The target was the Blr6173 protein: MQPKNPLDWMLSEALDSLTRAERLRQQFGRQEACWEPPIDVLETEHELLILVALPGVNPDNVETVIHDGALVISGQRTLPPELRNARIHRLELPQGRFERRIALPLGRYAISRFVMDGCVALRLAKS

The starting design was a 64-residue minibinder: GSWREFREYLDKAARVYNRAVEMGASEEALEEMVSELAAFLKKLYPQISDEQIRLLIKNYEPEQ

Modelled complex:
Amino acid sequence: MQPKNPLDWMLSEALDSLTRAERLRQQFGRQEACWEPPIDVLETEHELLILVALPGVNPDNVETVIHDGALVISGQRTLPPELRNARIHRLELPQGRFERRIALPLGRYAISRFVMDGCVALRLAKS
Amino acid sequence: GSWREFREYLDKAARVYNRAVEMGASEEALEEMVSELAAFLKKLYPQISDEQIRLLIKNYEPEQ
Repeated sequence: MQPKNPLDWMLSEALDSLTRAERLRQQFGRQEACWEPPIDVLETEHELLILVALPGVNPDNVETVIHDGALVISGQRTLPPELRNARIHRLELPQGRFERRIALPLGRYAISRFVMDGCVALRLAKS
Repeated sequence: GSWREFREYLDKAARVYNRAVEMGASEEALEEMVSELAAFLKKLYPQISDEQIRLLIKNYEPEQ
């Protein structure tokens, strides 16, 4: 069969290259289903303070729930609408769904949330 | 981490897309190419939406 047009060849070669790279990474690495933002968990006699590094994420779009004795923090990072057509020279802040699960010490907590520059902060008051 | 790996795959995909643009490919041919590249990346990174992957392929500047 004669080669098709140059675009078909370029796409085929790109997909072959990506496939080979992916096979090598699967041999030596693991894939993750969600991005895991960095966190700090700080404890005093009266509370846990949890700092979640979420630069560029609207805190109103961050979900926090307690499930099975763990705090689950989740959401999604996307480019702002005004930047959807921007030319991207570097993109090191992970995009897409993030989730972090934090096991909590046994007890009852009153949860409050606030924002610190670049972080979502969760205060869990011990009752 | 896995975001660094995604950026490496994205760089390869964007390179092919930009080359096709330079060659004057039709809008239909470019969308087909983006669809196939995005399908590959979506399988590896389900945490990133198809819409976002397509946008990244079109707008990412590959490294020299």

All structures and changes in binding were predicted computationally, and none was measured experimentally.

## Design 1: Ala25Val

The Ala25Val variant was predicted to bind better than the starting design and became the reference. This loop position had packed against target Leu7, which valine only grazed. Binder Arg19 and Ala20 now met Leu7, and binder Lys12 exchanged packing on target Leu18 for a hydrogen bond to target Ser17. The benefit may therefore have come from a repositioning of helix 1.

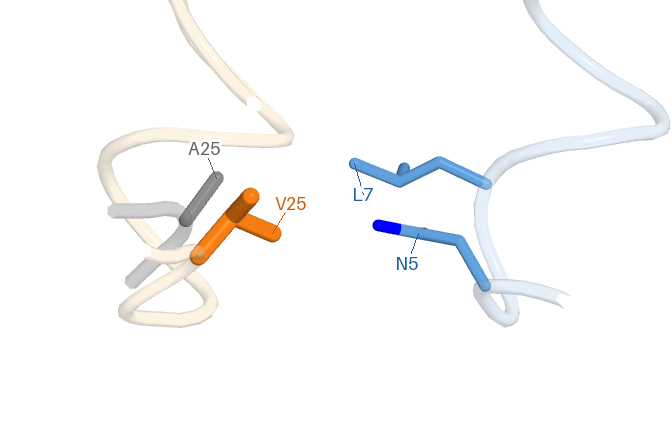
Ala25Val, with the old side chain in gray, the new in orange, and target Asn5 and Leu7 in blue. Dashes in these pictures mark polar contacts in a single prediction; the description keeps to bonds found in a majority of the models.

## Design 2: Ser2Asn+Tyr60Asn

The complex bearing Ser2Asn+Tyr60Asn was expected to be far looser than the reference. Of these loop residues, Ser2 had only brushed target Trp35, whereas Tyr60 had packed against target Ile88. The variant could not be placed reliably. Loss of the aromatic contact was a plausible cause, but neither substitution was tested alone.

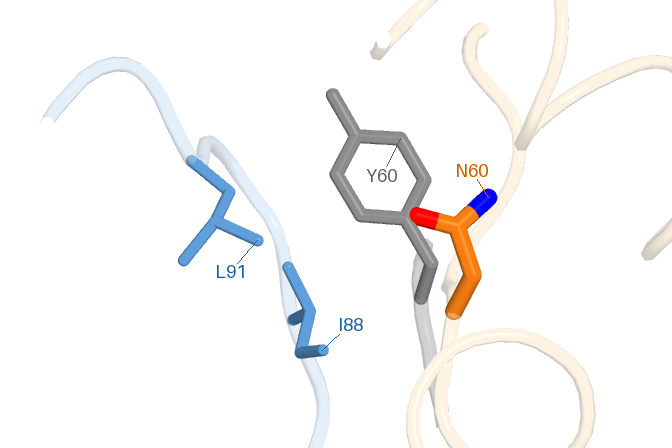
Tyr60Asn beside target Ile88 and Leu91.

## Design 3: Phe40His+Pro46Gln

Grafting Phe40His+Pro46Gln onto the reference greatly loosened its predicted grip, leaving no dependable binding mode. Phe40 in helix 2 had rested on target Leu15 and Leu18, and loop residue Pro46 had skimmed target Gln31, Glu32 and Ala33. A more polar ring, a more flexible loop or both could have been responsible.

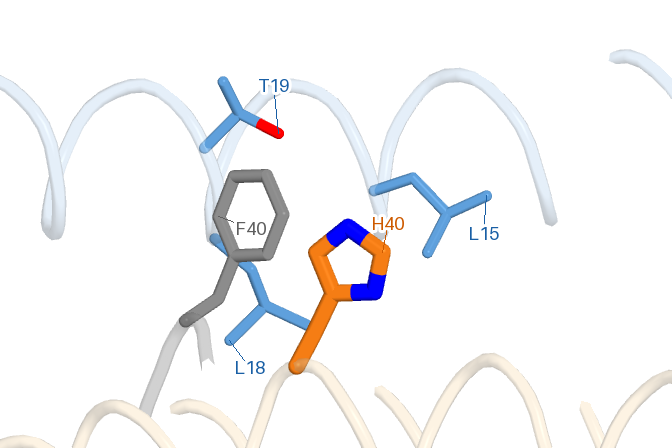
Phe40His beside target Leu15, Leu18 and Thr19.

## Design 4: Leu44Ile

The computed outcome of Leu44Ile was a loss of binding. Leucine in helix 2 had packed against target Leu18, Ala21, Glu22 and Arg25, and its backbone had hydrogen-bonded to that arginine. Isoleucine kept only the Glu22 contact, suggesting that a side chain branching nearer the backbone fitted this site poorly.

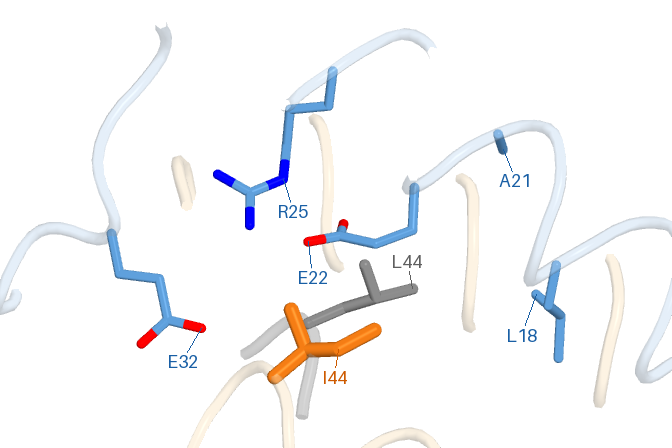
Leu44Ile among target Leu18, Ala21, Glu22 and Arg25.

## Design 5: Leu55Glu

The Leu55Glu form was predicted to grip the target far less tightly. Leu55 in helix 3 had lain against target Arg84. Although glutamate could in principle pair with arginine, no convincing complex emerged, suggesting that nonpolar packing along the arginine side chain mattered more than opposite charge.

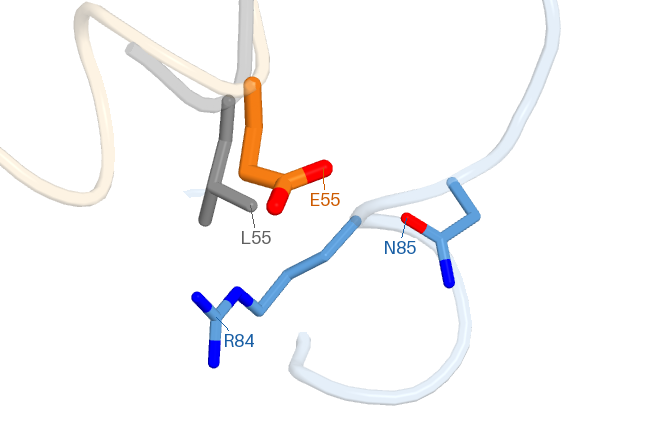
Leu55Glu near target Arg84 and Asn85.

## Design 6: Leu41Glu

For the Leu41Glu variant, the modelled interface was far weaker. Leu41 in helix 2 had contacted target Leu18, and with glutamate the binder's position became uncertain. Burying a carboxylate against a nonpolar surface probably carried a heavy desolvation cost.

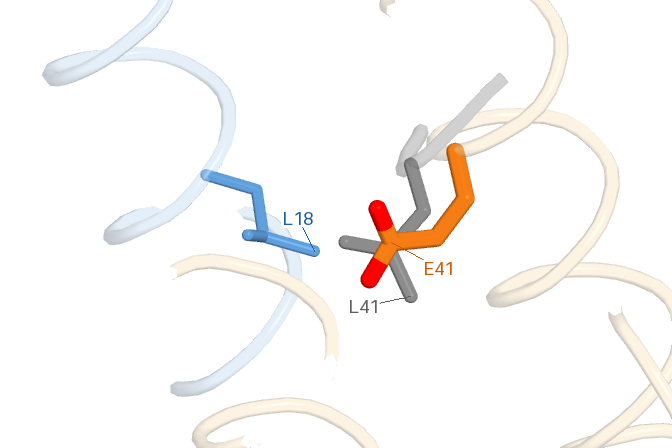
Leu41Glu beside target Leu18.

## Design 7: Glu61Val

The complex bearing Glu61Val was predicted to be tighter, and this design became the reference. Glutamate in the C-terminal loop had formed a salt bridge with target Arg87 and packed against target His89. Valine packed against both and against target Ile88, while preserving the backbone hydrogen bond to Ile88. A compact nonpolar residue apparently suited this loop better than a charged one.

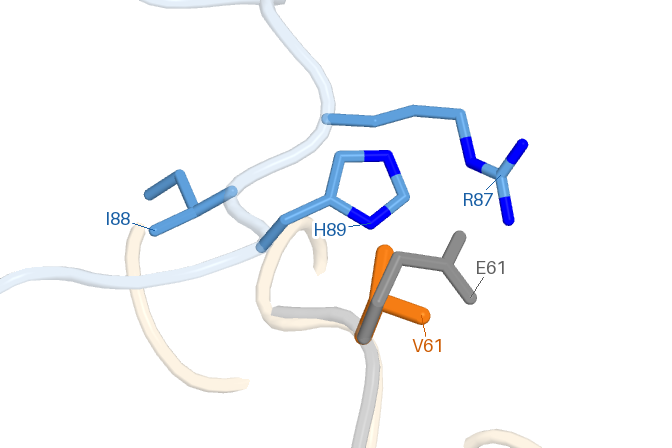
Glu61Val alongside target Arg87, Ile88 and His89.

## Design 8: Glu36Leu+Val61Ala

Introducing Glu36Leu+Val61Ala left the predicted grip essentially unchanged, so the reference was kept. Leu36 in helix 2 contacted target Leu15, as glutamate had. Ala61 lost packing against target Ile88 but retained the backbone bond and the contacts with target Arg87 and His89. Unless the substitutions offset each other, valine's extra bulk was dispensable.

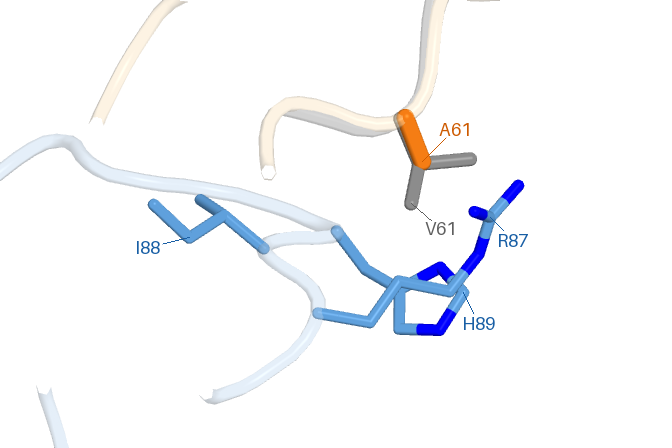
Val61Ala alongside target Arg87, Ile88 and His89.

## Design 9: Val16Tyr

Val16Tyr produced a large loss of predicted binding. Valine in helix 1 had packed against target Met10 and Leu11, whereas tyrosine met target Glu13 and Ala14. Binder Ala20, Glu36 and Leu41 also lost contact with target Leu7, Leu15 and Leu18, respectively. The bulky ring probably displaced the paired helices, at a cost that new polar contacts elsewhere did not repay.

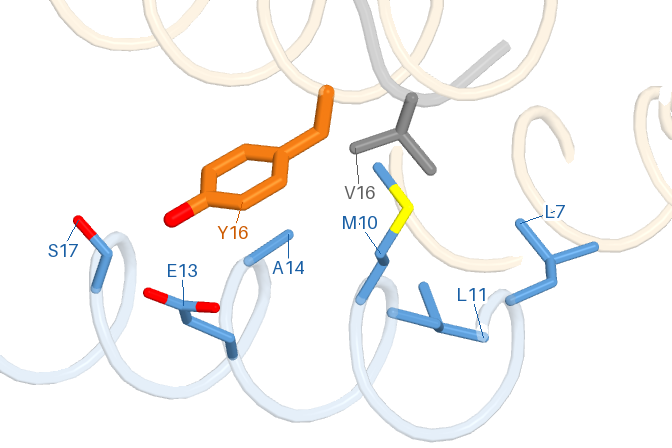
Val16Tyr among target Met10, Leu11, Glu13 and Ala14.

## Design 10: Arg7Ile

The Arg7Ile form was expected to grip about as tightly as the reference and was not retained. Arginine in helix 1 had formed a salt bridge with target Glu92 but also lay near the positive target Arg90. Isoleucine merely grazed target Leu91, so the lost attraction and the relieved repulsion may have cancelled.

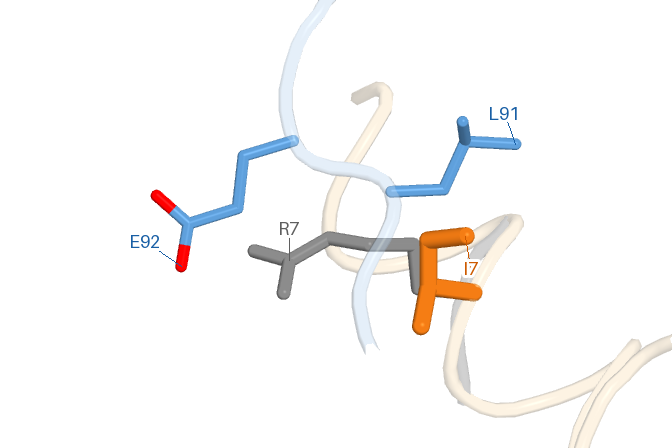
Arg7Ile near target Leu91 and Glu92.

## Design 11: Lys43Ile

The Lys43Ile variant was predicted to bind worse. Both residues at this helix 2 position packed against target Glu22, but isoleucine offered no complementary charge. That difference may have contributed, as may the loss of packing by binder Leu44 on target Leu18 and by binder Gln47 on target Cys34.

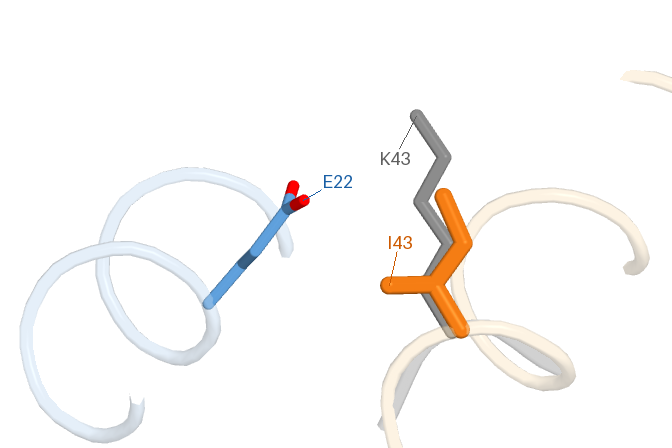
Lys43Ile beside target Glu22.

## Design 12: Glu36Ile

The complex bearing Glu36Ile was computed to be about as tight as the reference, which remained in place. Isoleucine packed against target Leu15 just as glutamate had, so greater hydrophobicity brought no evident advantage here.

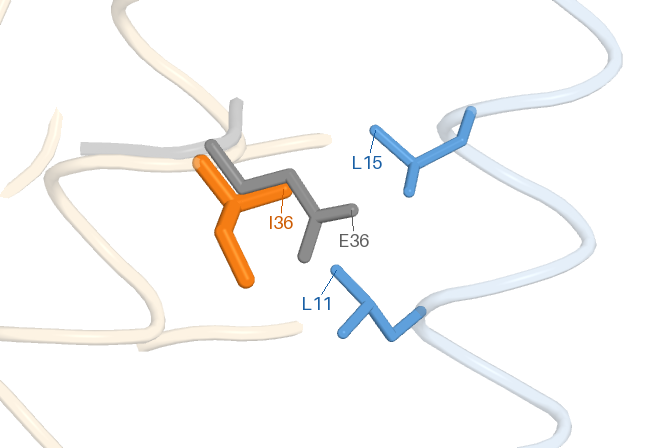
Glu36Ile near target Leu11 and Leu15.

## Design 13: Glu36Gln+Phe40Lys

Grafting Glu36Gln+Phe40Lys onto the reference improved its predicted grip, and both substitutions were carried forward. Gln36 maintained the contact with target Leu15. Lys40 gave up phenylalanine's contact with that residue, still packed against target Leu18, and gained a hydrogen bond to target Thr19. Lysine's aliphatic stem and polar tip may suit this mixed surface, although its contribution could not be separated from that of glutamine.

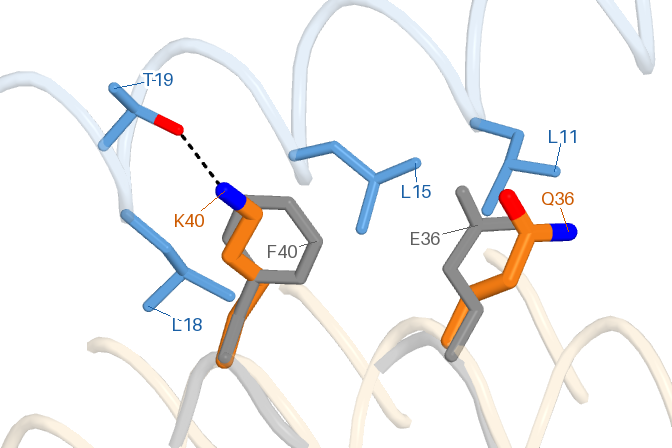
Glu36Gln+Phe40Lys with target Leu11, Leu15, Leu18 and Thr19.

## Design 14: Glu51Asp

Glu51Asp brought no real change in predicted binding and was not adopted. Glutamate in helix 3 had scarcely reached target Arg84, and the shorter aspartate made no persistent contact, consistent with a peripheral position.

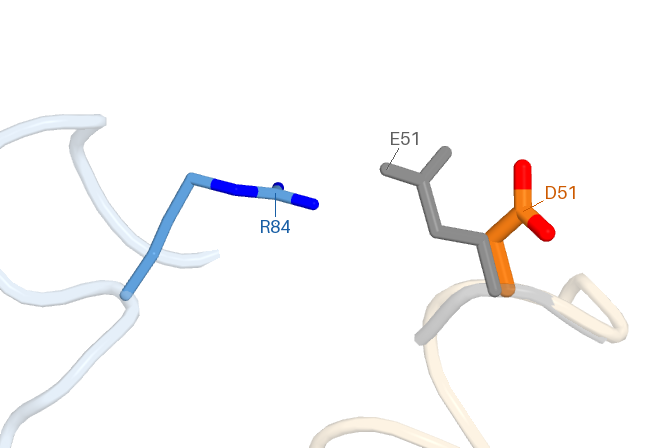
Glu51Asp near target Arg84.

## Design 15: Arg7Glu+Leu56Phe

The Arg7Glu+Leu56Phe form was modelled as gripping about as tightly as the reference and did not replace it. Glu7 traded the salt bridge with target Glu92 for a like-charge approach, while gaining packing on target Arg90 and Leu91 and a hydrogen bond to the latter's backbone. In helix 3, Phe56 kept leucine's contact with target Leu91 and added target Leu79, Ile88 and Gln95. Binder Trp3, however, lost its contacts with target Trp35 and Leu91, which may have offset these gains.

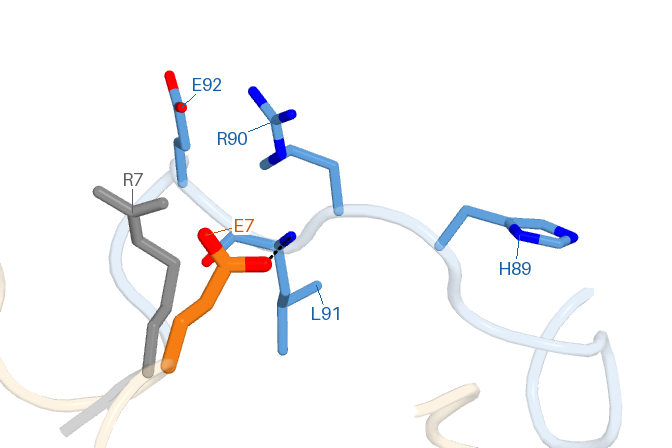
Arg7Glu alongside target His89, Arg90, Leu91 and Glu92.

## Design 16: Val25Lys

The Val25Lys variant was predicted to bind much like the reference, so valine stayed. Lysine packed against target Leu7, which valine had only brushed. Direct contact from this loop position therefore seemed to matter little.

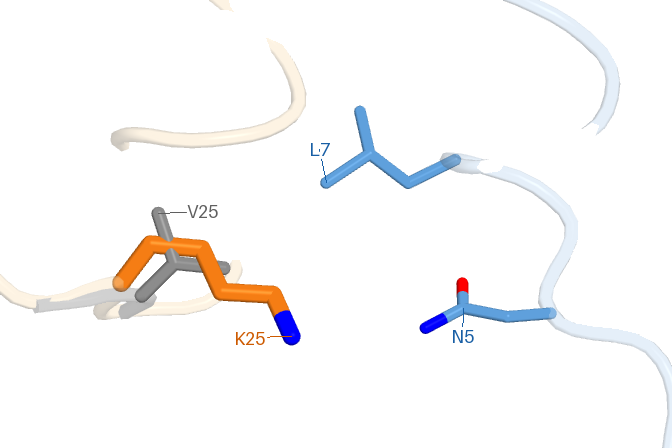
Val25Lys near target Asn5 and Leu7.

## The final design and the target's preferences

The best design carried Ala25Val+Glu36Gln+Phe40Lys+Glu61Val and was predicted to bind far better than the starting design, with a confidently modelled interface. Its sequence was: GSWREFREYLDKAARVYNRAVEMGVSEEALEEMVSQLAAKLKKLYPQISDEQIRLLIKNYVPEQ

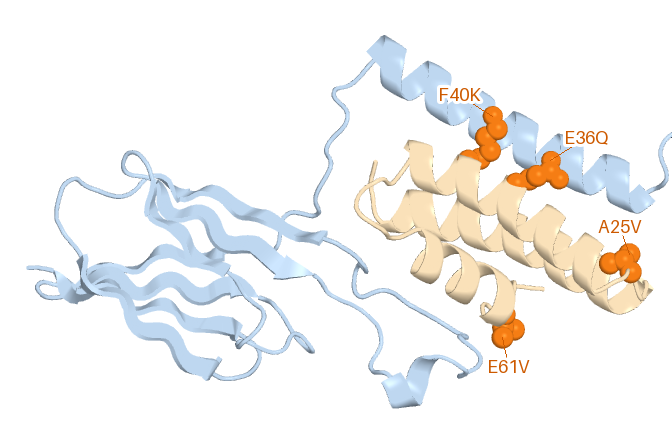
The final complex, with the target in pale blue, the binder in pale orange and the substituted side chains as orange spheres.

The predictions favored close nonpolar packing along the target's helical face of Leu7, Met10, Leu11, Leu15 and Leu18. On the binder, this meant a compact valine at position 16 and leucines at 41 and 44. Where that face became polar, binder Lys43 was preferred to isoleucine beside target Glu22, and binder Lys40, favored together with Gln36, reached target Thr19. Valine at binder position 25 improved on alanine, apparently indirectly, and lysine did about as well.

Along the target segment from Arg84 to Gln95, the predictions favored leucine at binder position 55 and a small nonpolar residue at 61, with its backbone bonded to target Ile88. Binder Tyr60 also packed here, although its importance was inferred only from a double substitution. Binder Trp3 and Asn59 engaged the same segment, and binder Gln47 bonded to the backbone of target Arg97, but these residues were never varied. Binder positions 7, 36 and 51 were comparatively tolerant.

The predictions argued against acidic residues at binder positions 41 and 55, a bulky ring at 16, and isoleucine at 43 or 44. Overall, they rewarded side chains that fitted the local surface, and neither added hydrophobicity nor a potential salt bridge was sufficient in itself.